Engineer: This site sets a mixed chemical problem: a binder must cover exposed tryptophan, methionine and leucine on a strand that also bristles with arginines. The target is a DUF192 domain-containing protein from Pseudomonadota, and the binder is a nanobody, numbered sequentially rather than by an antibody scheme.

Target: MRRGVILRGGVPIVPLAWRADRPWSRMRGLLGRARLADGARQALWLVPCGSVHTAGMGYPLDIVFLDRGGRVLDCCEGVRPWRMRLGRGAHQTVEMAPGGIAALGPVRGEEWQWLRSEP

Starting nanobody: QVQLVETGGGLVQPGGSLRLSCTASGFTFGDYFMNWVRQAPGKGLEWLSGILDEINFISYADSVKGRFTISRDNAKNTLYLQMNSLQPDDTAVYFCARFPVEYPGEDTGDPVYWGQGTQVTVSS

Backbone model:
């Protein structure tokens, strides 16, 4: 996974975001990964990804569904373990620990972008 | 009413193989994310694999990747788990499970539905 930041309209909103861009892993979410910091401090950006499952997780997940251009389509706050969520029209997905959606207040149609940080 | 019935468990030697089946009824099988989960003696639930018919996605836990293969036959309402290279720490009760699949804003509160499980024992 590559390390970066998330921007909204050119303004940084998540200071640490890892990007995973393997098609065969788009349904894995955070399974087997260390817990993200609460709120909007850390995120996982999944591309291509139109669905998320929370099987085997030990904590709830905040999910933001994005279209191919990075525009916010829908959000799911506090998705409990052992669930599957589908994003109508989604091509990318952002996962955060609980509180991320509350902190950022994503609005349908706003543009999010992932930018690579130096390793 | 939703029913899931697992079969195919048993005793097998280390390195051996088994194929588990889960026959489903009471819902439109092809529409749902179907999963295998196991519980080893004295341990919690371990998710192993899931298959989503709608987008044909398949996912595996790292502990079984490369050894186990999930598949489904929607015409027979049956979910399968082919388990190869079995080791003693694969000894567990294996459950078929139907997870809730929802869109944003469509949270139904639906439960996970579980079968009664089938015992797999890997022992010399």
């Amino acid at each position: 996974m590559r390390r970066g930041v998330i921007l909204r309209g050119g303004v940084p909103i998540v200071p640490l975001a890892w990007r995973a861009d393997r098609p065969w892993s788009r349904m894995r979410g955070l399974l087997g990964r260390a817990r993200l910091a609460d709120g909007a401090r850390q995120a996982l950006w999944l591309v291509p990804c139109g669905s998320v499952h929370t099987a085997g997780m030990g904590y709830p997940l905040d999910i933001v569904f994005l279209d191919r251009g990075g525009r916010v389509l829908d959000c799911c706050e506090g998705v409990r373990p052992w669930r599957m969520r589908l994003g109508r029209g989604a091509h990318q997905t952002v996962e955060m620990a609980p509180g991320g959606i509350a902190a950022l207040g994503p609005v349908r149609g706003e543009e999010w972008q992932w930018l690579r940080s130096e390793p | 009413q939703v029913q899931l019935v697992e079969t195919g468990g048993g005793l097998v030697q280390p390195g051996g193989s088994l194929r588990l089946s889960c026959t489903a009824s009471g819902f439109t099988f092809g529409d749902y994310f179907m999963n295998w989960v196991r519980q080893a003696p004295g341990k919690g639930l371990e998710w192993l694999s899931g298959i989503l018919d709608e987008i044909n996605f398949i996912s595996y836990a790292d502990s079984v990747k490369g050894r186990f293969t999930i598949s489904r036959d929607n015409a027979k309402n049956t979910l399968y788990l082919q388990m190869n290279s079995l080791q003693p720490d694969d000894t567990a009760v294996y459950f078929c499970a139907r997870f809730p699949v929802e869109y944003p804003g469509e949270d139904t509160g639906d439960p996970v539905y579980w079968g009664q499980g089938t015992q797999v024992t890997v022992s010399s």

How do they meet?

Analyst: Every binding verdict here rests on predicted structures, so poses and outcomes alike are computed, not measured. The binder's CDR3 runs along that strand, with Pro100 and Glu102 hydrogen-bonding backbone to backbone with target Met84, and Glu102 also with target Leu86. Framework residues cover target Trp82.

Engineer: What happens with V101D, Y103P, E106W and D110Y?

Analyst: Val101 rests on target Met84 and Leu86, and Tyr103 on target Leu86 and Arg88. Glu106 pairs with that arginine, while Asp110 grazes target Arg83. The variant ranks far lower, with no reliable pose. Charge against a nonpolar patch could be responsible, but the four substitutions cannot be separated.

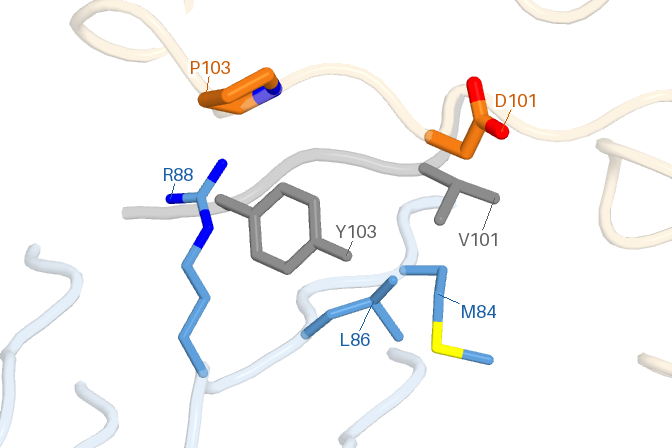
Y103P and V101D overlaid on the earlier pose, with old side chains gray, new ones orange, and target Met84, Leu86 and Arg88 blue. These views use one predicted model apiece and draw its polar contacts as dashes; the text goes by what most predictions agree on, which may be fewer bonds.

Engineer: And F99N with V101I?

Analyst: Phe99 lies against target Ala55 and Trp82, and Val101 against target Met84 and Leu86. The pair is a predicted loss. Ile101 keeps the valine's partners, but Asn99 trades packing for a hydrogen bond to the Trp82 backbone, and binder Leu45 leaves that tryptophan. Reduced nonpolar cover is a plausible cause.

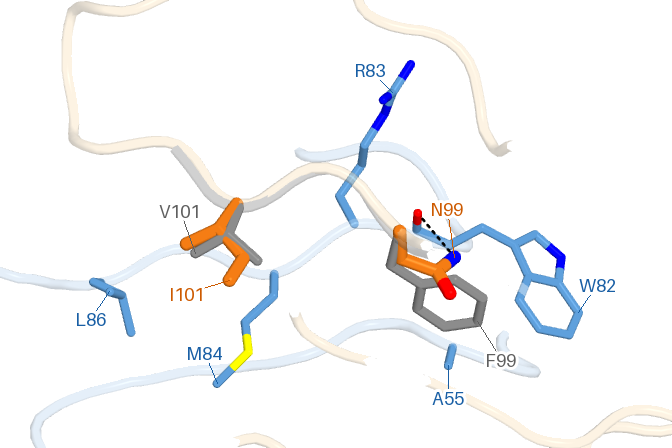
V101I and F99N with target Ala55, Trp82, Met84 and Leu86.

Engineer: What about E102I alone?

Analyst: Besides its backbone bonds, Glu102 lies along target Arg85 and forms a salt bridge with it. Isoleucine comes out far behind in the prediction. No dependable pose emerges, which suggests that the starting design relies on that charge pair.

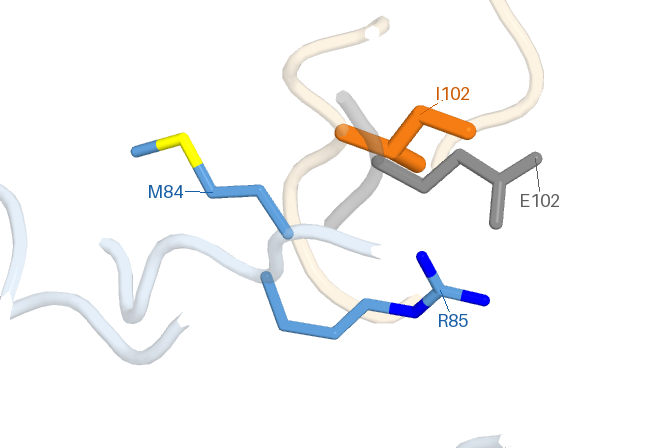
E102I beside target Met84 and Arg85.

Engineer: How do F99L and Y103E fare?

Analyst: Phe99 covers target Ala55 and Trp82, while Tyr103 meets target Leu86 and Arg88. This step ranks higher and becomes the working design. Leu99 keeps both contacts, and Glu103 takes over the Arg88 salt bridge from binder Glu106. Binder Pro104 gains target Leu86 and loses Cys76. The relocated charge pair may help, though neither substitution is isolated.

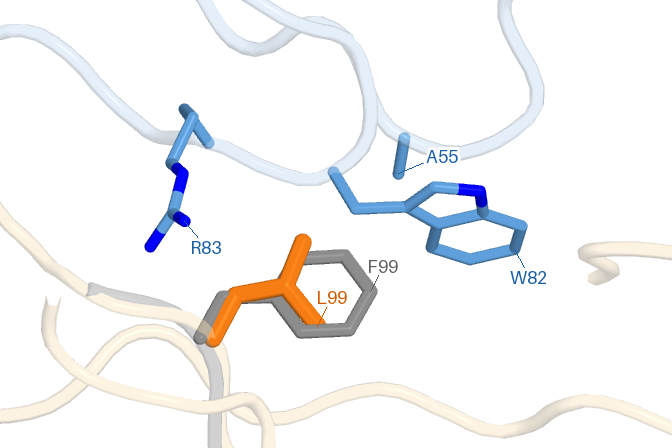
F99L with target Ala55, Trp82 and Arg83.

Engineer: From there, what of F33Y, L52K, E102D and D107Y?

Analyst: Phe33 touches target His53 and shares target Met84 with Leu52. Glu102 pairs with target Arg85, and Asp107 currently with target Arg80. The set is predicted to be very damaging, and the binder cannot be placed reliably. Disturbing two salt bridges while putting lysine beside methionine may be too much.

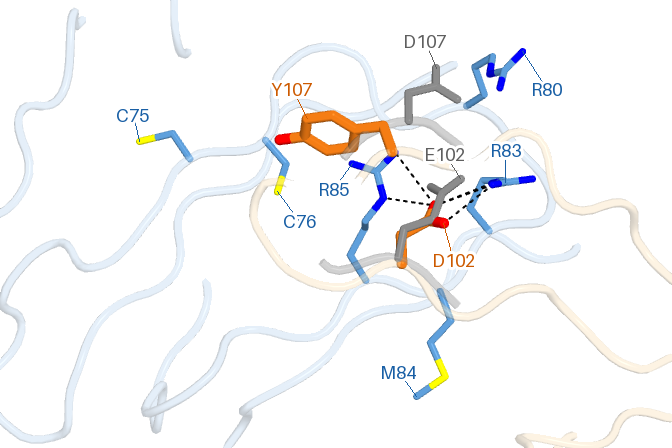
E102D and D107Y near target Arg80, Arg83, Met84 and Arg85.

Engineer: What does E102I do in this working design?

Analyst: Glu102 still holds target Arg85 and the backbone on either side. The variant ranks lower. Ile102 lies against Arg85 and keeps the bond to target Met84, but loses the salt bridge and the bond to target Leu86. Binder Pro104 also leaves target Phe65, so the loop probably sits less well.

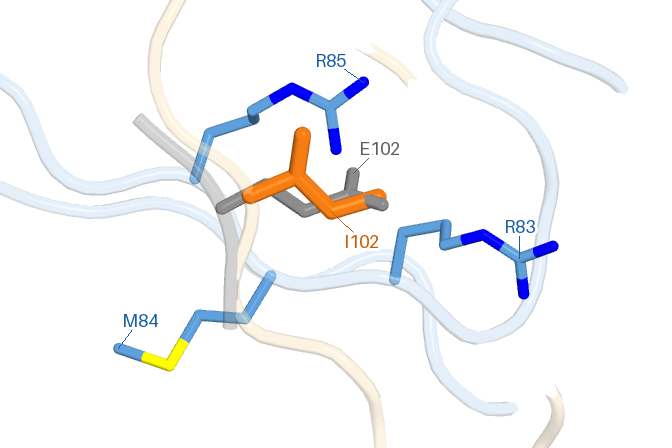
E102I with target Arg83, Met84 and Arg85.

Engineer: And E102R?

Analyst: It replaces the same glutamate paired with target Arg85, and the result is a large predicted loss. There is no trustworthy pose, but repulsion from the target's arginines is a reasonable inference.

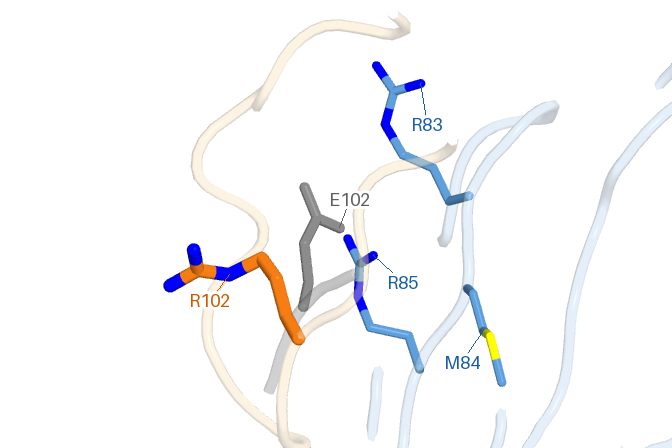
E102R with target Arg83, Met84 and Arg85.

Engineer: What does L52Y do in CDR2?

Analyst: Leu52 touches target Met84. Tyrosine comes out ahead in the prediction and is carried forward. It reaches both Met84 and Leu86 on the target, so the larger ring probably covers more of this nonpolar patch.

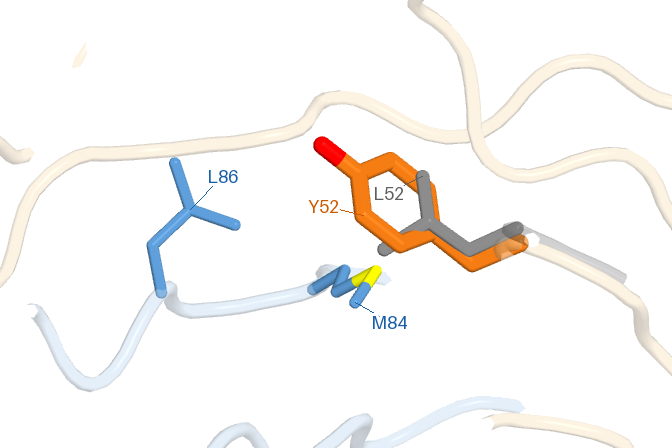
L52Y beside target Met84 and Leu86.

Engineer: How about F33W, E54G, E102I and P104A together?

Analyst: Phe33 meets target His53 and Met84, Glu54 has no steady partner, and Glu102 pairs with target Arg85. Pro104 touches target Phe65, Asp74, Leu86 and Arg88, and its backbone bonds to Arg85. The combination is predicted to be advantageous and becomes the working design.

Trp33 and Ile102 both add packing against target Arg83, and Ile102 keeps the backbone bonds to target Met84 and Leu86. Gly54 has no steady contact, and Ala104 only brushes Arg85. Binder Leu45 regains target Trp82, while Ile55 and Glu103 replace Tyr52 on target Leu86. The salt bridges from binder positions 102 and 103 disappear, as does Leu99's contact with target Ala55.

Broader packing may outweigh the lost charge pairs. Since E102I alone ranks lower twice, its effect seems to depend on its companions, and no single substitution can take the credit.

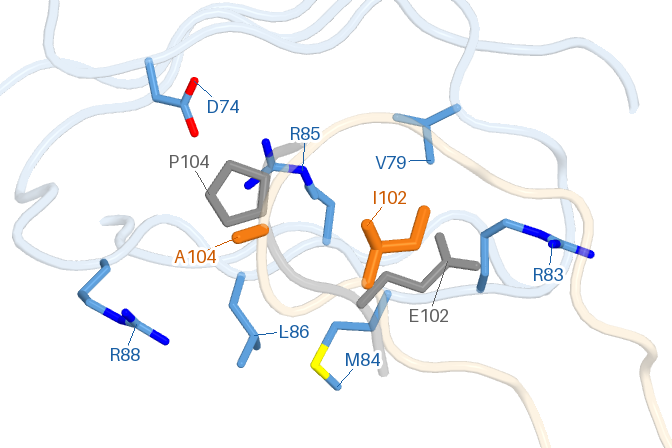
E102I and P104A with target Asp74, Arg83, Met84, Arg85, Leu86 and Arg88.

Engineer: What follows from P111E?

Analyst: Pro111 has no steady target contact. The substitution is predicted to be damaging. Glu111 finds no partner either. Binder Asp110 gains salt bridges with target Arg80 and Arg83, but Ile102 leaves Arg83, and binder Gly105 and Asp107 lose hydrogen bonds. Proline may help by holding the loop's shape.

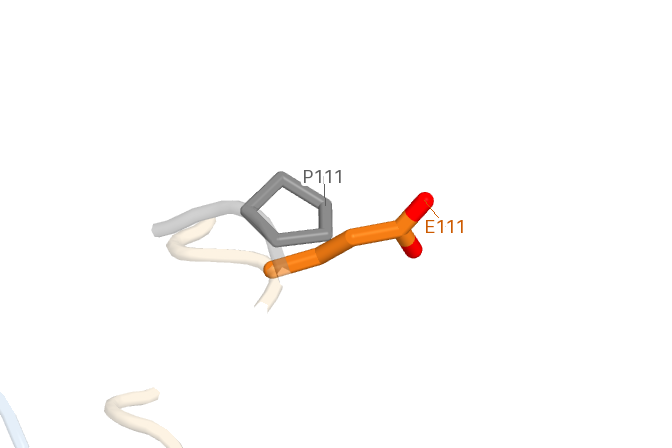
P111E, with no target residue close enough to be drawn.

Engineer: And L99Q, A104S, G105M and G109L?

Analyst: Leu99 covers target Trp82, Ala104 brushes target Arg85, and Gly105 bonds to that arginine through its backbone. Gly109 grazes target Arg80 and Arg83. This step ranks far lower and yields no credible pose. A polar group beside the tryptophan, or bulk in place of the glycines, could be the cause.

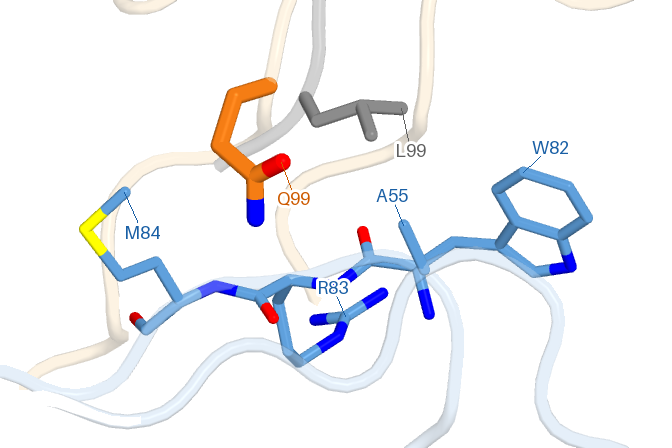
L99Q overlaid on the earlier pose, with target Ala55, Trp82, Arg83 and Met84.

Engineer: What about E103Y, A104P, G109T and V112I?

Analyst: Glu103 rests on target Leu86. The others touch lightly: Ala104 at target Arg85, Gly109 at target Arg80 and Arg83, and Val112 at target Trp82 and Arg83. The predicted loss is large. Tyr103 keeps Leu86, Pro104 reaches target Leu86 and Arg88, and Ile112 settles against Trp82, while Thr109 has no steady partner. However, binder Gly105 loses its bond to Arg85, and binder Asp107 its hydrogen bond and packing with Arg80. Those loop contacts may matter more than the added packing.

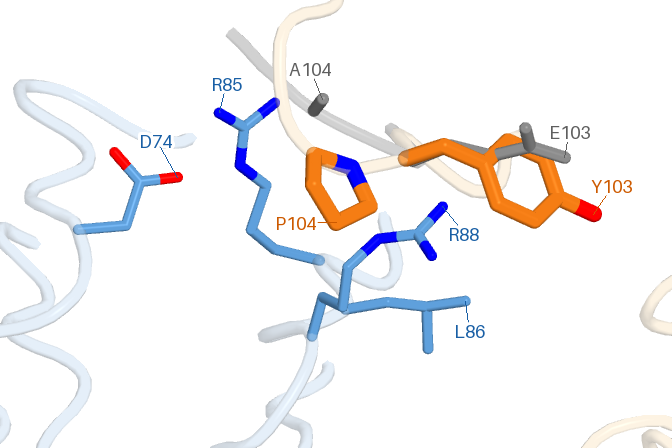
E103Y and A104P near target Asp74, Arg85, Leu86 and Arg88.

Engineer: How does I102V compare?

Analyst: Ile102 lies against target Arg83 and Arg85. Valine comes out far behind in the prediction. It keeps the backbone bonds and Arg85 but loses Arg83. Binder Tyr52 replaces Ile55 on target Leu86, and Asp107 loses its hydrogen bond to target Arg80. Isoleucine's extra carbon probably helps span the two arginines in this design.

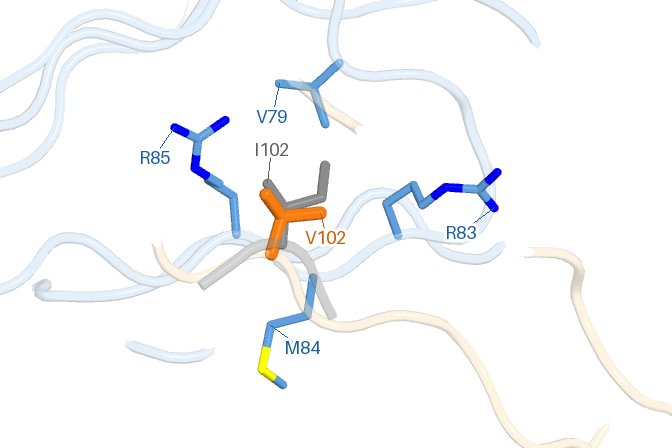
I102V with target Val79, Arg83, Met84 and Arg85.

Engineer: And V101A with G109A?

Analyst: Val101 sits on target Leu86, while Gly109 skims target Arg80 and Arg83. Together they are predicted to be very damaging, leaving no reliable pose. Alanine could be too short at 101, too restrictive for the loop at 109, or both.

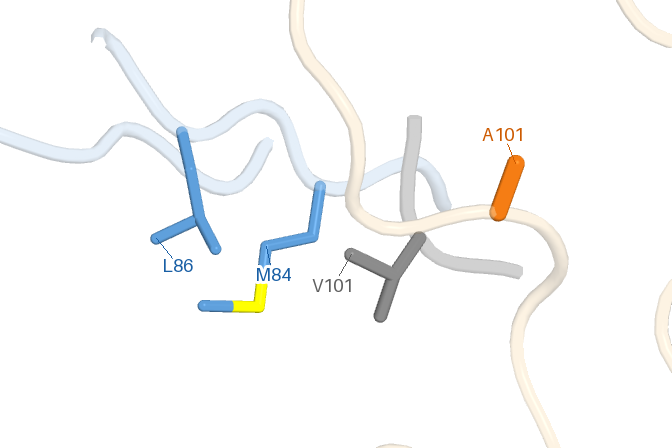
V101A beside target Met84 and Leu86.

Engineer: What do L99H and G105L give?

Analyst: Leu99 contacts target Trp82, and the Gly105 backbone bonds to target Arg85. The variant ranks far lower, with no dependable pose to explain why. Added polarity at 99 and bulk at 105 are again suspects, and again inseparable.

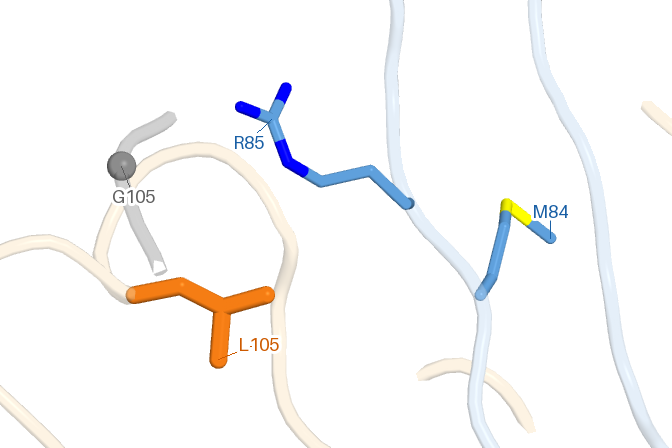
G105L overlaid on the earlier pose, with target Met84 and Arg85.

Engineer: What about E103D, G105A, D110N and V112D?

Analyst: Glu103 touches target Leu86, the backbones of Gly105 and Asp110 bond to target Arg85 and Arg83 respectively, and Val112 grazes target Trp82 and Arg83. This is a large predicted loss, and the pose is uncertain. A disturbed loop or new charge beside the tryptophan might account for it.

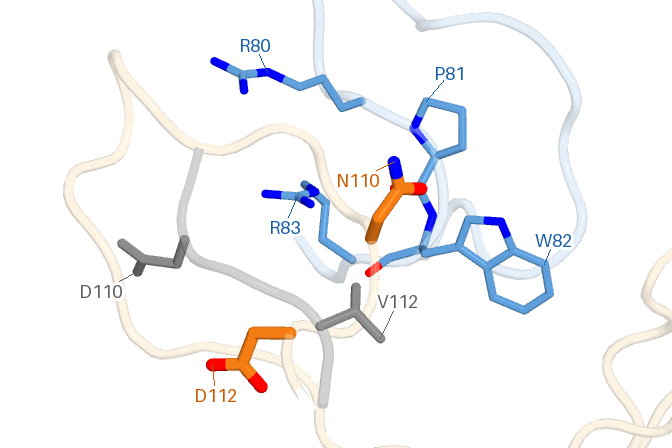
D110N and V112D overlaid on the earlier pose, with target Arg80, Pro81, Trp82 and Arg83.

Engineer: Which design stands best overall?

Analyst: The working design carrying F33W, L52Y, E54G, F99L, E102I, Y103E and P104A. It ranks far higher than the start, and its interface is predicted with confidence.

Its sequence: QVQLVETGGGLVQPGGSLRLSCTASGFTFGDYWMNWVRQAPGKGLEWLSGIYDGINFISYADSVKGRFTISRDNAKNTLYLQMNSLQPDDTAVYFCARLPVIEAGEDTGDPVYWGQGTQVTVSS

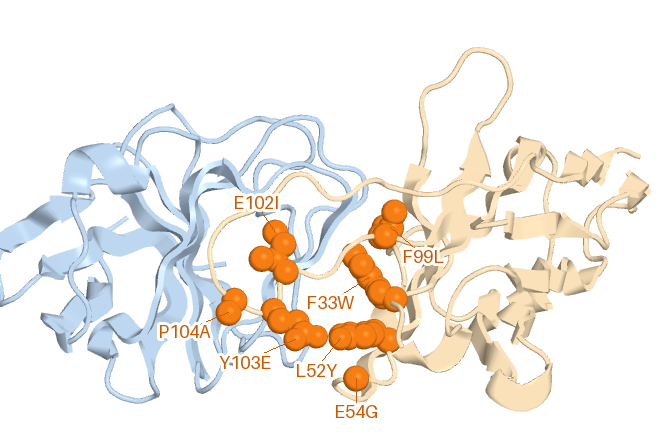
The whole final complex, with the target pale blue, the binder pale orange and side chains that differ from the start as orange spheres.

Engineer: So what does this target want from a binder?

Analyst: The predictions favor backbone pairing from binder positions 100 and 102 to target Met84 and Leu86, surrounded by nonpolar packing. Binder Val37, Leu45, Trp47, Leu99 and Trp114 enclose target Trp82. Aromatics at binder positions 33, 52 and 57 cover Met84, while binder Ile55 and Val101 cover Leu86.

The target's arginines accept both charge pairing and packing along their side chains. Binder Asp107 pairs with target Arg80 and Arg83. At binder position 102, glutamate is favored in the earlier designs, whereas isoleucine suits the one where it reaches both Arg83 and Arg85.

The predictions argue against arginine or valine at 102 and glutamate in place of Pro111. Less certainly, because those substitutions come in groups, they disfavor polar side chains at 99, small or charged ones at 101, and replacing the loop glycines at 105 and 109.